Substitutions in a Nanobody Against an HxlR-Type Helix-Turn-Helix Protein

The surface covered by the nanobody in this example is a patch of helices, strands and connecting loops, where hydrophobic side chains lie among polar and charged ones. It belongs to an HTH hxlR-type domain-containing protein from Pseudomonadota.

Target sequence: MKDDLAAHCPIARSLLCVGDSWSILILRDAFLGLTRFDQFRKSLGIAPTMLTSRLATLTEEGLLEKRRYMERPPRDEYVLTPAGQDFLPVLIMLNAWGTKHRAGGDLTRYVDTETGKSIVPIAVDLETGARIGTRPIRTIDGKSGVAFAPPRADVLS

Starting nanobody sequence: QVQLQESGGGLVQAGGSLRLSCAASGRTISEFTVGWFRQAPGKEREFVAAVEWTRGSTYYADSVKGRFTISRDNAKNTVFLQMNSLKPEDTAVYYCAGGYGLIIQVPEEYYSYWGKGTQVTVSS

In silico complex, binder last:
Amino acid sequence: MKDDLAAHCPIARSLLCVGDSWSILILRDAFLGLTRFDQFRKSLGIAPTMLTSRLATLTEEGLLEKRRYMERPPRDEYVLTPAGQDFLPVLIMLNAWGTKHRAGGDLTRYVDTETGKSIVPIAVDLETGARIGTRPIRTIDGKSGVAFAPPRADVLS
Amino acid sequence: QVQLQESGGGLVQAGGSLRLSCAASGRTISEFTVGWFRQAPGKEREFVAAVEWTRGSTYYADSVKGRFTISRDNAKNTVFLQMNSLKPEDTAVYYCAGGYGLIIQVPEEYYSYWGKGTQVTVSS
Repeated sequence: MKDDLAAHCPIARSLLCVGDSWSILILRDAFLGLTRFDQFRKSLGIAPTMLTSRLATLTEEGLLEKRRYMERPPRDEYVLTPAGQDFLPVLIMLNAWGTKHRAGGDLTRYVDTETGKSIVPIAVDLETGARIGTRPIRTIDGKSGVAFAPPRADVLS
Repeated sequence: QVQLQESGGGLVQAGGSLRLSCAASGRTISEFTVGWFRQAPGKEREFVAAVEWTRGSTYYADSVKGRFTISRDNAKNTVFLQMNSLKPEDTAVYYCAGGYGLIIQVPEEYYSYWGKGTQVTVSS
């Protein structure tokens, strides 16, 4: 990923935290209530060295918090922070996208406990109330507000 | 560290009521999901009710729905289980359990902290 993208792109920054094969799955399990290394390892079938690395990154990036829950012997748990908790809507939208575009077999459903029905998530703009994708969208460059001239159409590669 | 203490168990006649309390220490009760489980003699521990930590949404096992009410009092750092219209089959040790998940789960494996239990006995 270009350094310029990471410097000014919140998506690129997010992928540094959750852009691997395991980090979102660890967060999924944390939303379900798993907190301990052995719980994550058994749930995911992830190699212990990889799990150690991903938990450390998620903790360093402030999505999980490491807490001591037993002193004798010392034992730790990993609990969602407010920033980690805010990932829940992203997870539910990712599940909905995957259900639609990566279908097959009996898939996990997220269910509203009151209605008993599968959650069908939508994204809306707070200001307009409109579903994302139904009103015009443009981007604004994050660098000092100055847009770089686009490359000329002569592409050498 | 989180500690959970149940109270309010006892002996009651069928059709009666009891109110169980689950007091938390070491953490604010609104920071985690609280569930009630019960274990009757010779049976596996089963889910009774839970209250979600973020919005206070509730979920009940079918066997207690309409008779039991779970509620949370943040000022007292306590979760309550109001048990009405009690039946002999409600006789069990009732356990309070705390979980850090944002999604209510029925299996007990998703709950990290447990009380020692309180006996409820319903006589006919």

Residues are numbered sequentially along each chain, not by an antibody scheme. Nothing here is measured in a laboratory: every structure and every outcome is computed. Each variant is made from, and compared with, the best design so far, called the template. The first template is the starting nanobody, which cannot be placed reliably on the target.

1. The Tyr100 to Pro substitution, in the binder's CDR3, is predicted to compromise affinity. Neither template nor variant has a dependable binding mode, so contacts cannot explain the result. In general, proline restricts the backbone and removes an amide hydrogen, which may not suit this loop. Tyr100 stays.

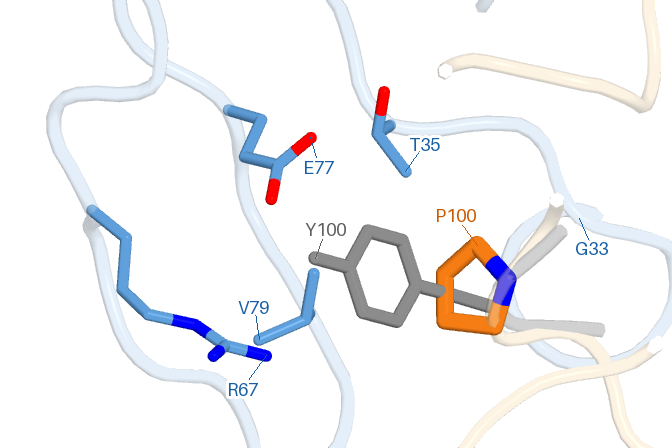
Tyr100 to Pro near target Gly33, Thr35, Arg67, Glu77 and Val79, with the old side chain gray, the new one orange and target residues blue. Throughout, dashed lines are the polar contacts of just the one model drawn; a bond that most other predictions lack is treated as absent in the text.

2. Relative to the template, the variant with Gly101 to Ile in CDR3 is predicted to bind worse. Again, neither complex is modelled well enough to compare contacts. A branched side chain may cost the loop flexibility or space that glycine provides, and the substitution is discarded.

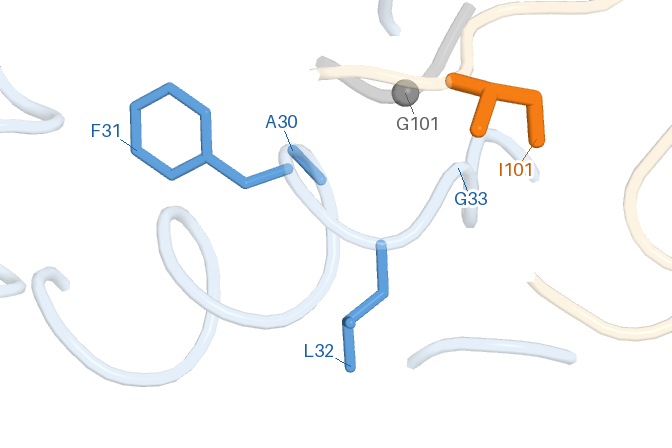
Gly101 to Ile, with target Ala30, Phe31, Leu32 and Gly33.

3. The computed verdict on Glu109 to Lys with Ser112 to Asn, both in CDR3, is greatly improved binding. A well-defined complex now appears. Binder Asn112 hydrogen-bonds to target Thr35 and Gln39 and rests against target Arg36, while binder Lys109 only grazes target Leu34 and Gln39. An amide can both donate and accept hydrogen bonds and reaches farther than a serine hydroxyl, which plausibly suits this polar patch. The charge reversal at 109 may also matter, and the two effects cannot be separated. This variant becomes the template.

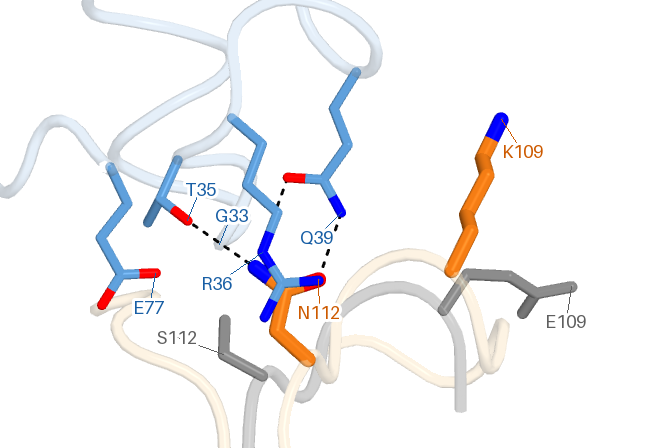
Ser112 to Asn and Glu109 to Lys, with target Gly33, Thr35, Arg36, Gln39 and Glu77.

4. Leu102 to Asp with Tyr110 to Phe, both in the binder's CDR3, is expected to strongly disfavor complex formation. In the template, binder Leu102 lies against target Phe31 and Gln85 and forms a backbone-to-backbone hydrogen bond with that phenylalanine. Binder Tyr110 covers target Leu32 and Leu34. The variant has no reliable placement. Burying a carboxylate beside an aromatic ring should be costly, but the lost tyrosine hydroxyl could also contribute. Neither substitution is kept.

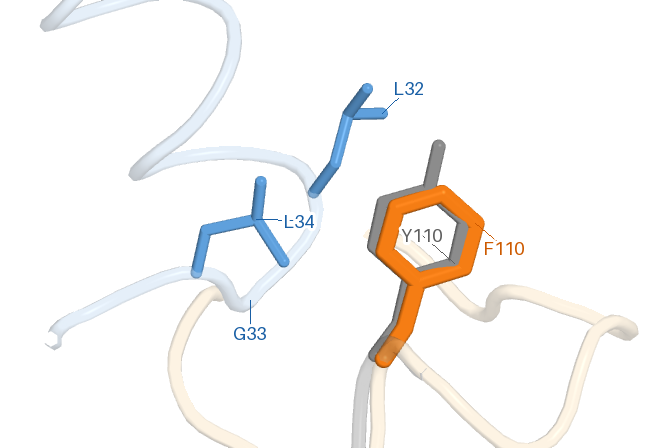
Tyr110 to Phe beside target Leu32, Gly33 and Leu34, with the variant laid onto the template's pose.

5. In predicted binding, the variant with binder Tyr110 to His is severely impaired. Where tyrosine sat against target Leu32 and Leu34, histidine offers a smaller, more polar ring, and the defined complex is lost. This single substitution suggests that the two leucines need a large, mostly nonpolar partner, although it does not establish that any such ring would do. Tyr110 stays.

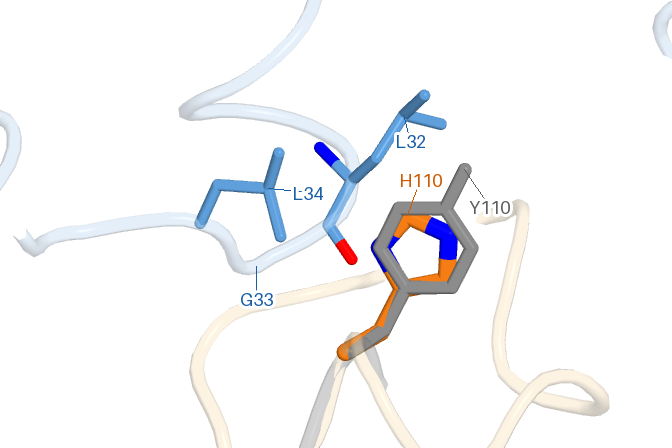
Tyr110 to His beside target Leu32, Gly33 and Leu34, with the variant laid onto the template's pose.

6. The Gly101 to Phe substitution sharply lowers predicted affinity. Binder Gly101 skims the target from Ala30 through Gly33, and with phenylalanine there no convincing binding mode remains. The loop apparently passes too close to admit a bulky side chain, or needs a backbone shape that glycine allows. Either reading also fits the isoleucine of variant 2. The template is unchanged.

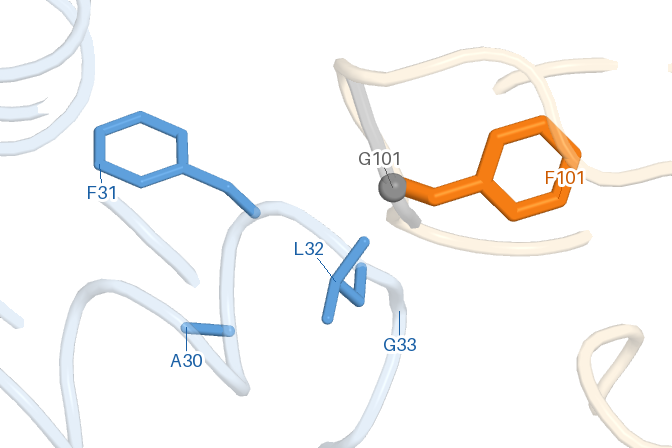
Gly101 to Phe, with target Ala30, Phe31, Leu32 and Gly33.

7. Relative to the template, the variant with Thr54 to Asn in CDR2 is predicted to bind better. Neither residue makes a persistent contact with the target, but the interface shifts elsewhere. Binder Arg27 comes to lie against target Arg67, binder Tyr100 loses its packing with target Glu77, and binder Ile103 loses both a backbone hydrogen bond to target Phe31 and its contact with target Leu88. These changes do not explain the gain, which may be indirect. Asn54 is carried forward.

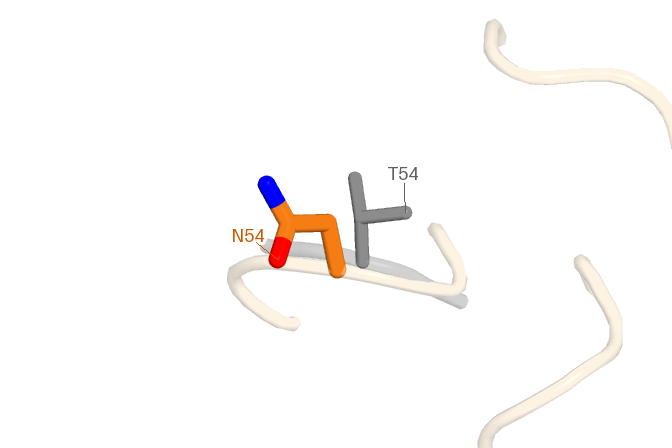
Thr54 to Asn, with no target residue close enough to be drawn.

8. The computed verdict on Leu102 to Ile with Gln105 to Met, both in CDR3, is reduced binding. Like leucine, binder Ile102 keeps the backbone hydrogen bond to target Phe31 and nestles among target Phe31, Leu80, Gln85 and Leu88. Binder Met105 meets target Leu32 just as glutamine does. With the same partners before and after, the contacts offer no explanation. Isoleucine's branching nearer the backbone might fit less well, but either substitution could be responsible, and both are dropped.

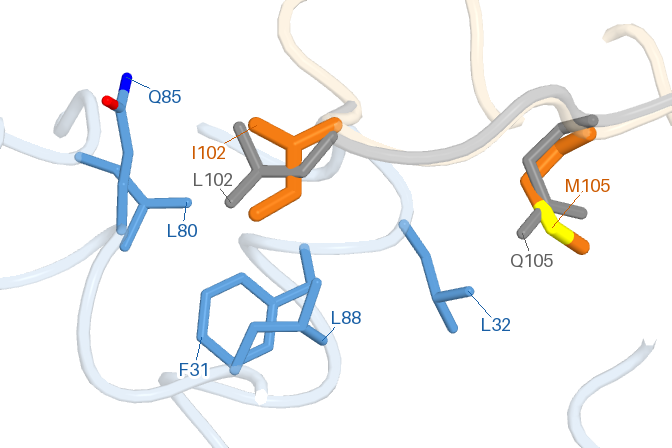
Leu102 to Ile and Gln105 to Met, with target Phe31, Leu32, Leu80, Gln85 and Leu88.

9. Lys109 to Glu with Asn112 to Ser is expected to disfavor complex formation, and by a wide margin. The pair restores the starting residues while retaining binder Asn54. The defined complex disappears, and with it the hydrogen bonds from binder Asn112 to target Thr35 and Gln39 and the light contacts of binder Lys109. This supports the importance of the pair in variant 3, still without dividing the credit. The template keeps Lys109 and Asn112.

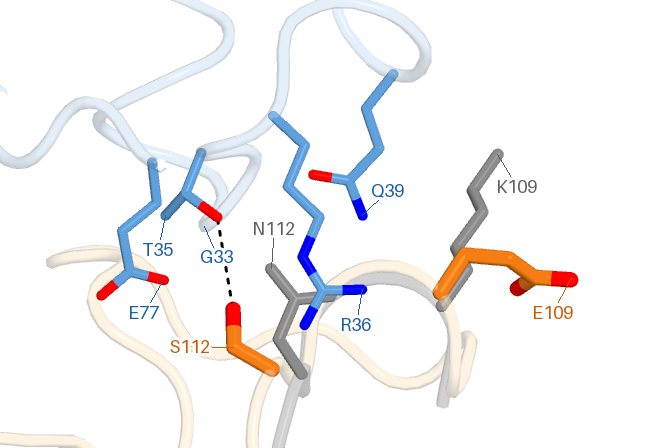
Asn112 to Ser and Lys109 to Glu, with target Gly33, Thr35, Arg36, Gln39 and Glu77.

10. As modelled, the variant with Arg27 to Gly in CDR1 and Tyr113 to Arg in CDR3 is badly impaired in binding. In the template, binder Arg27 leans on target Arg67 despite their like charges, and binder Tyr113 hydrogen-bonds to target Glu77. Removing a repulsion and offering the glutamate a positive partner both look reasonable, yet the variant cannot be placed reliably. Arginine may not reproduce the tyrosine's geometry, or glycine may loosen CDR1. Neither is retained.

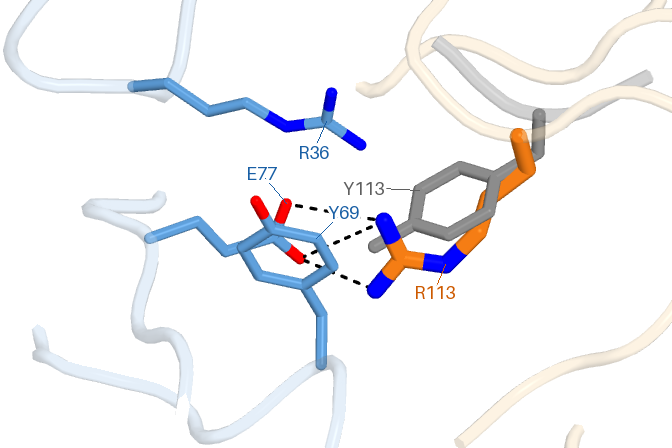
Tyr113 to Arg, with target Arg36, Tyr69 and Glu77.

11. Thr28 to Pro in CDR1, together with Trp53 to Arg in CDR2, boosts predicted affinity. Binder position 28 has no lasting target contact before or after. Binder Trp53 rests on target Gln85, which Arg53 only brushes, and binder Arg27 no longer presses against target Arg67. Proline might stiffen CDR1, and looser contact between the arginines might help, but the contacts give no clear cause and neither substitution is tested alone. Both enter the template.

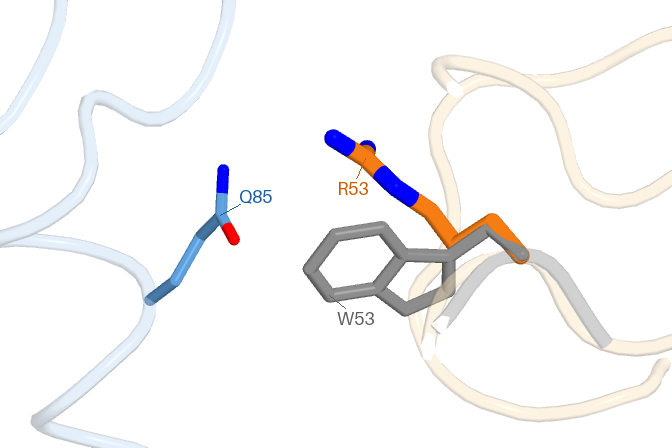
Trp53 to Arg, with target Gln85.

12. Relative to the template, the variant with Tyr100 to Phe is predicted to bind about the same. Binder Phe100 keeps the ring's contacts with target Thr35 and Val79 but lacks tyrosine's hydrogen bond to target Arg67. Elsewhere, binder Arg27 regains contact with target Arg67, and binder Ile103 with target Leu88. The hydroxyl thus seems dispensable, or its loss is offset. The ring may matter more, consistent with the proline of variant 1. With no clear gain, Tyr100 stays.

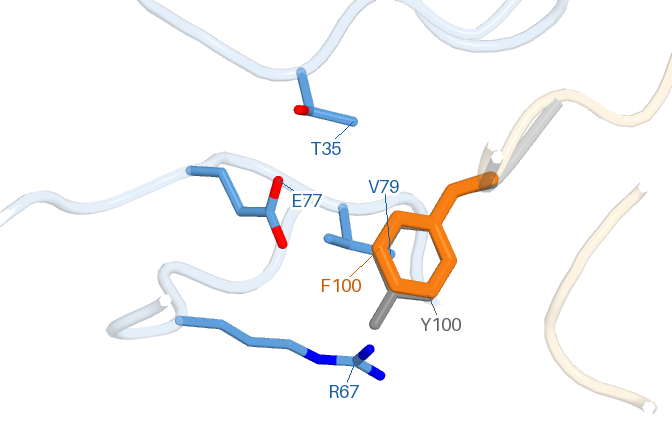
Tyr100 to Phe, with target Thr35, Arg67, Glu77 and Val79.

13. The computed verdict on binder Phe32 to Leu in CDR1, with Pro107 to Glu in CDR3, is essentially unchanged binding. Neither position engages the target consistently in either design, which may explain the tolerance. Binder Gln105 loses its contact with target Leu32 at no evident net cost. The template stands.

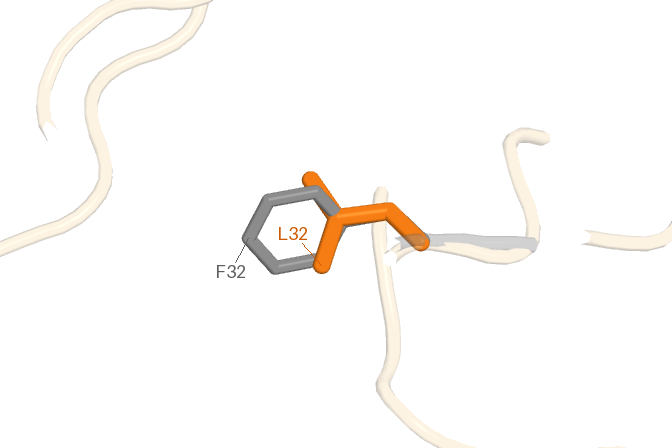
Binder Phe32 to Leu, with no target residue close enough to be drawn.

14. Gly101 to Asp with Leu102 to Gly is predicted to disfavor complex formation heavily. The first puts a charged side chain where the binder runs close along target Ala30 through Gly33. The second removes the side chain that meets target Phe31, Gln85 and Leu88. Glycine could in principle keep the backbone hydrogen bond to target Phe31, but no dependable complex is found. Either change could account for this, and both are discarded.

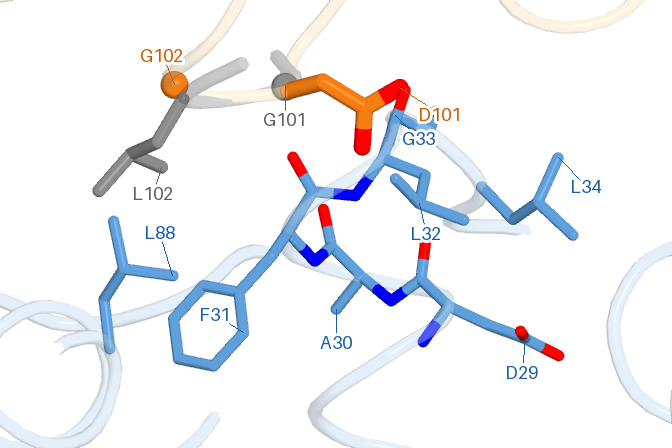
Leu102 to Gly and Gly101 to Asp, laid onto the template's pose, with target Asp29 through Leu34 and Leu88.

15. In computed binding, the variant with Gly101 to Asn and Ile103 to Arg is greatly impaired. In the template, binder Ile103 lies against the target's Tyr110, and binder Gly101 skims target Ala30 through Gly33. The variant lacks a defined binding mode. Crowding at 101 would agree with the other replacements there, although exchanging a hydrophobic contact for a charge at 103 may also hurt. The template is retained.

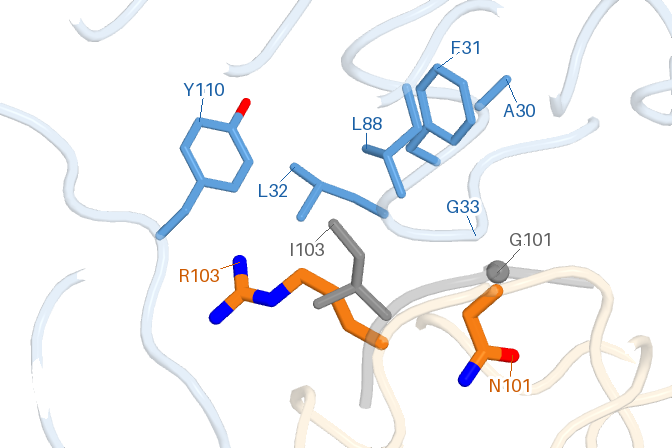
Ile103 to Arg and Gly101 to Asn, with target Ala30, Phe31, Leu32, Gly33, Leu88 and Tyr110.

16. Leu102 to Ser with Tyr113 to Phe markedly compromises predicted affinity. Serine is probably too small and polar to replace binder Leu102 against target Phe31, Gln85 and Leu88, and phenylalanine lacks the hydroxyl with which binder Tyr113 can bond to target Glu77. The complex is no longer well defined, but the two losses cannot be weighed separately. Neither substitution is kept.

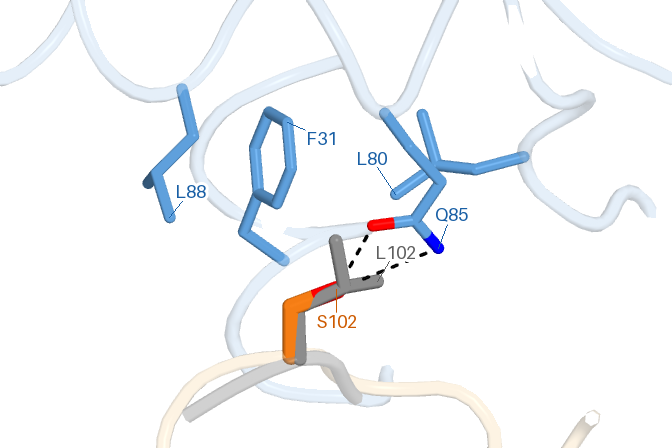
Leu102 to Ser, with target Phe31, Leu80, Gln85 and Leu88.

The best design overall is variant 11, which carries Thr28 to Pro, Trp53 to Arg, Thr54 to Asn, Glu109 to Lys and Ser112 to Asn. It is predicted to bind far better than the starting nanobody, through a confidently modelled interface.

Final nanobody sequence: QVQLQESGGGLVQAGGSLRLSCAASGRPISEFTVGWFRQAPGKEREFVAAVERNRGSTYYADSVKGRFTISRDNAKNTVFLQMNSLKPEDTAVYYCAGGYGLIIQVPEKYYNYWGKGTQVTVSS

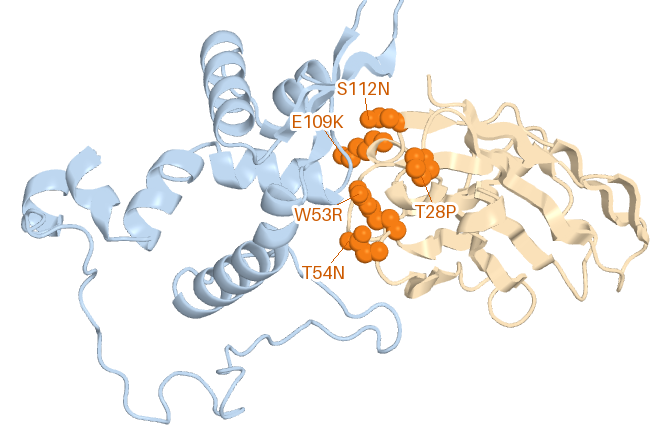
The whole final complex, with the target pale blue, the binder pale orange and side chains that differ from the start shown as orange spheres.

Against this target, the predictions favor an interface carried mainly by CDR3. Its nonpolar part uses binder Leu102 against target Phe31, Gln85 and Leu88, with a backbone hydrogen bond to that phenylalanine, and binder Tyr110 over target Leu32 and Leu34. Binder Ile103 meets target Tyr110, and an aromatic ring at binder position 100, tyrosine or phenylalanine, covers target Thr35 and Val79. Its polar part uses binder Asn112, favored together with Lys109, to bond with target Thr35 and Gln39, and binder Tyr113 to bond with target Glu77. Outside CDR3, binder Glu31 forms a salt bridge with target Arg67 and binder Tyr59 contacts target Thr113, though neither is varied here. Asn54 and the Pro28 and Arg53 pair are also favored, for reasons that remain unclear.

The predictions argue against replacing binder Gly101, putting histidine at 110, or restoring Glu109 and Ser112 together. They also caution against small or charged residues at 102, arginine at 103 and loss of the tyrosine at 113, although that evidence comes only from paired substitutions.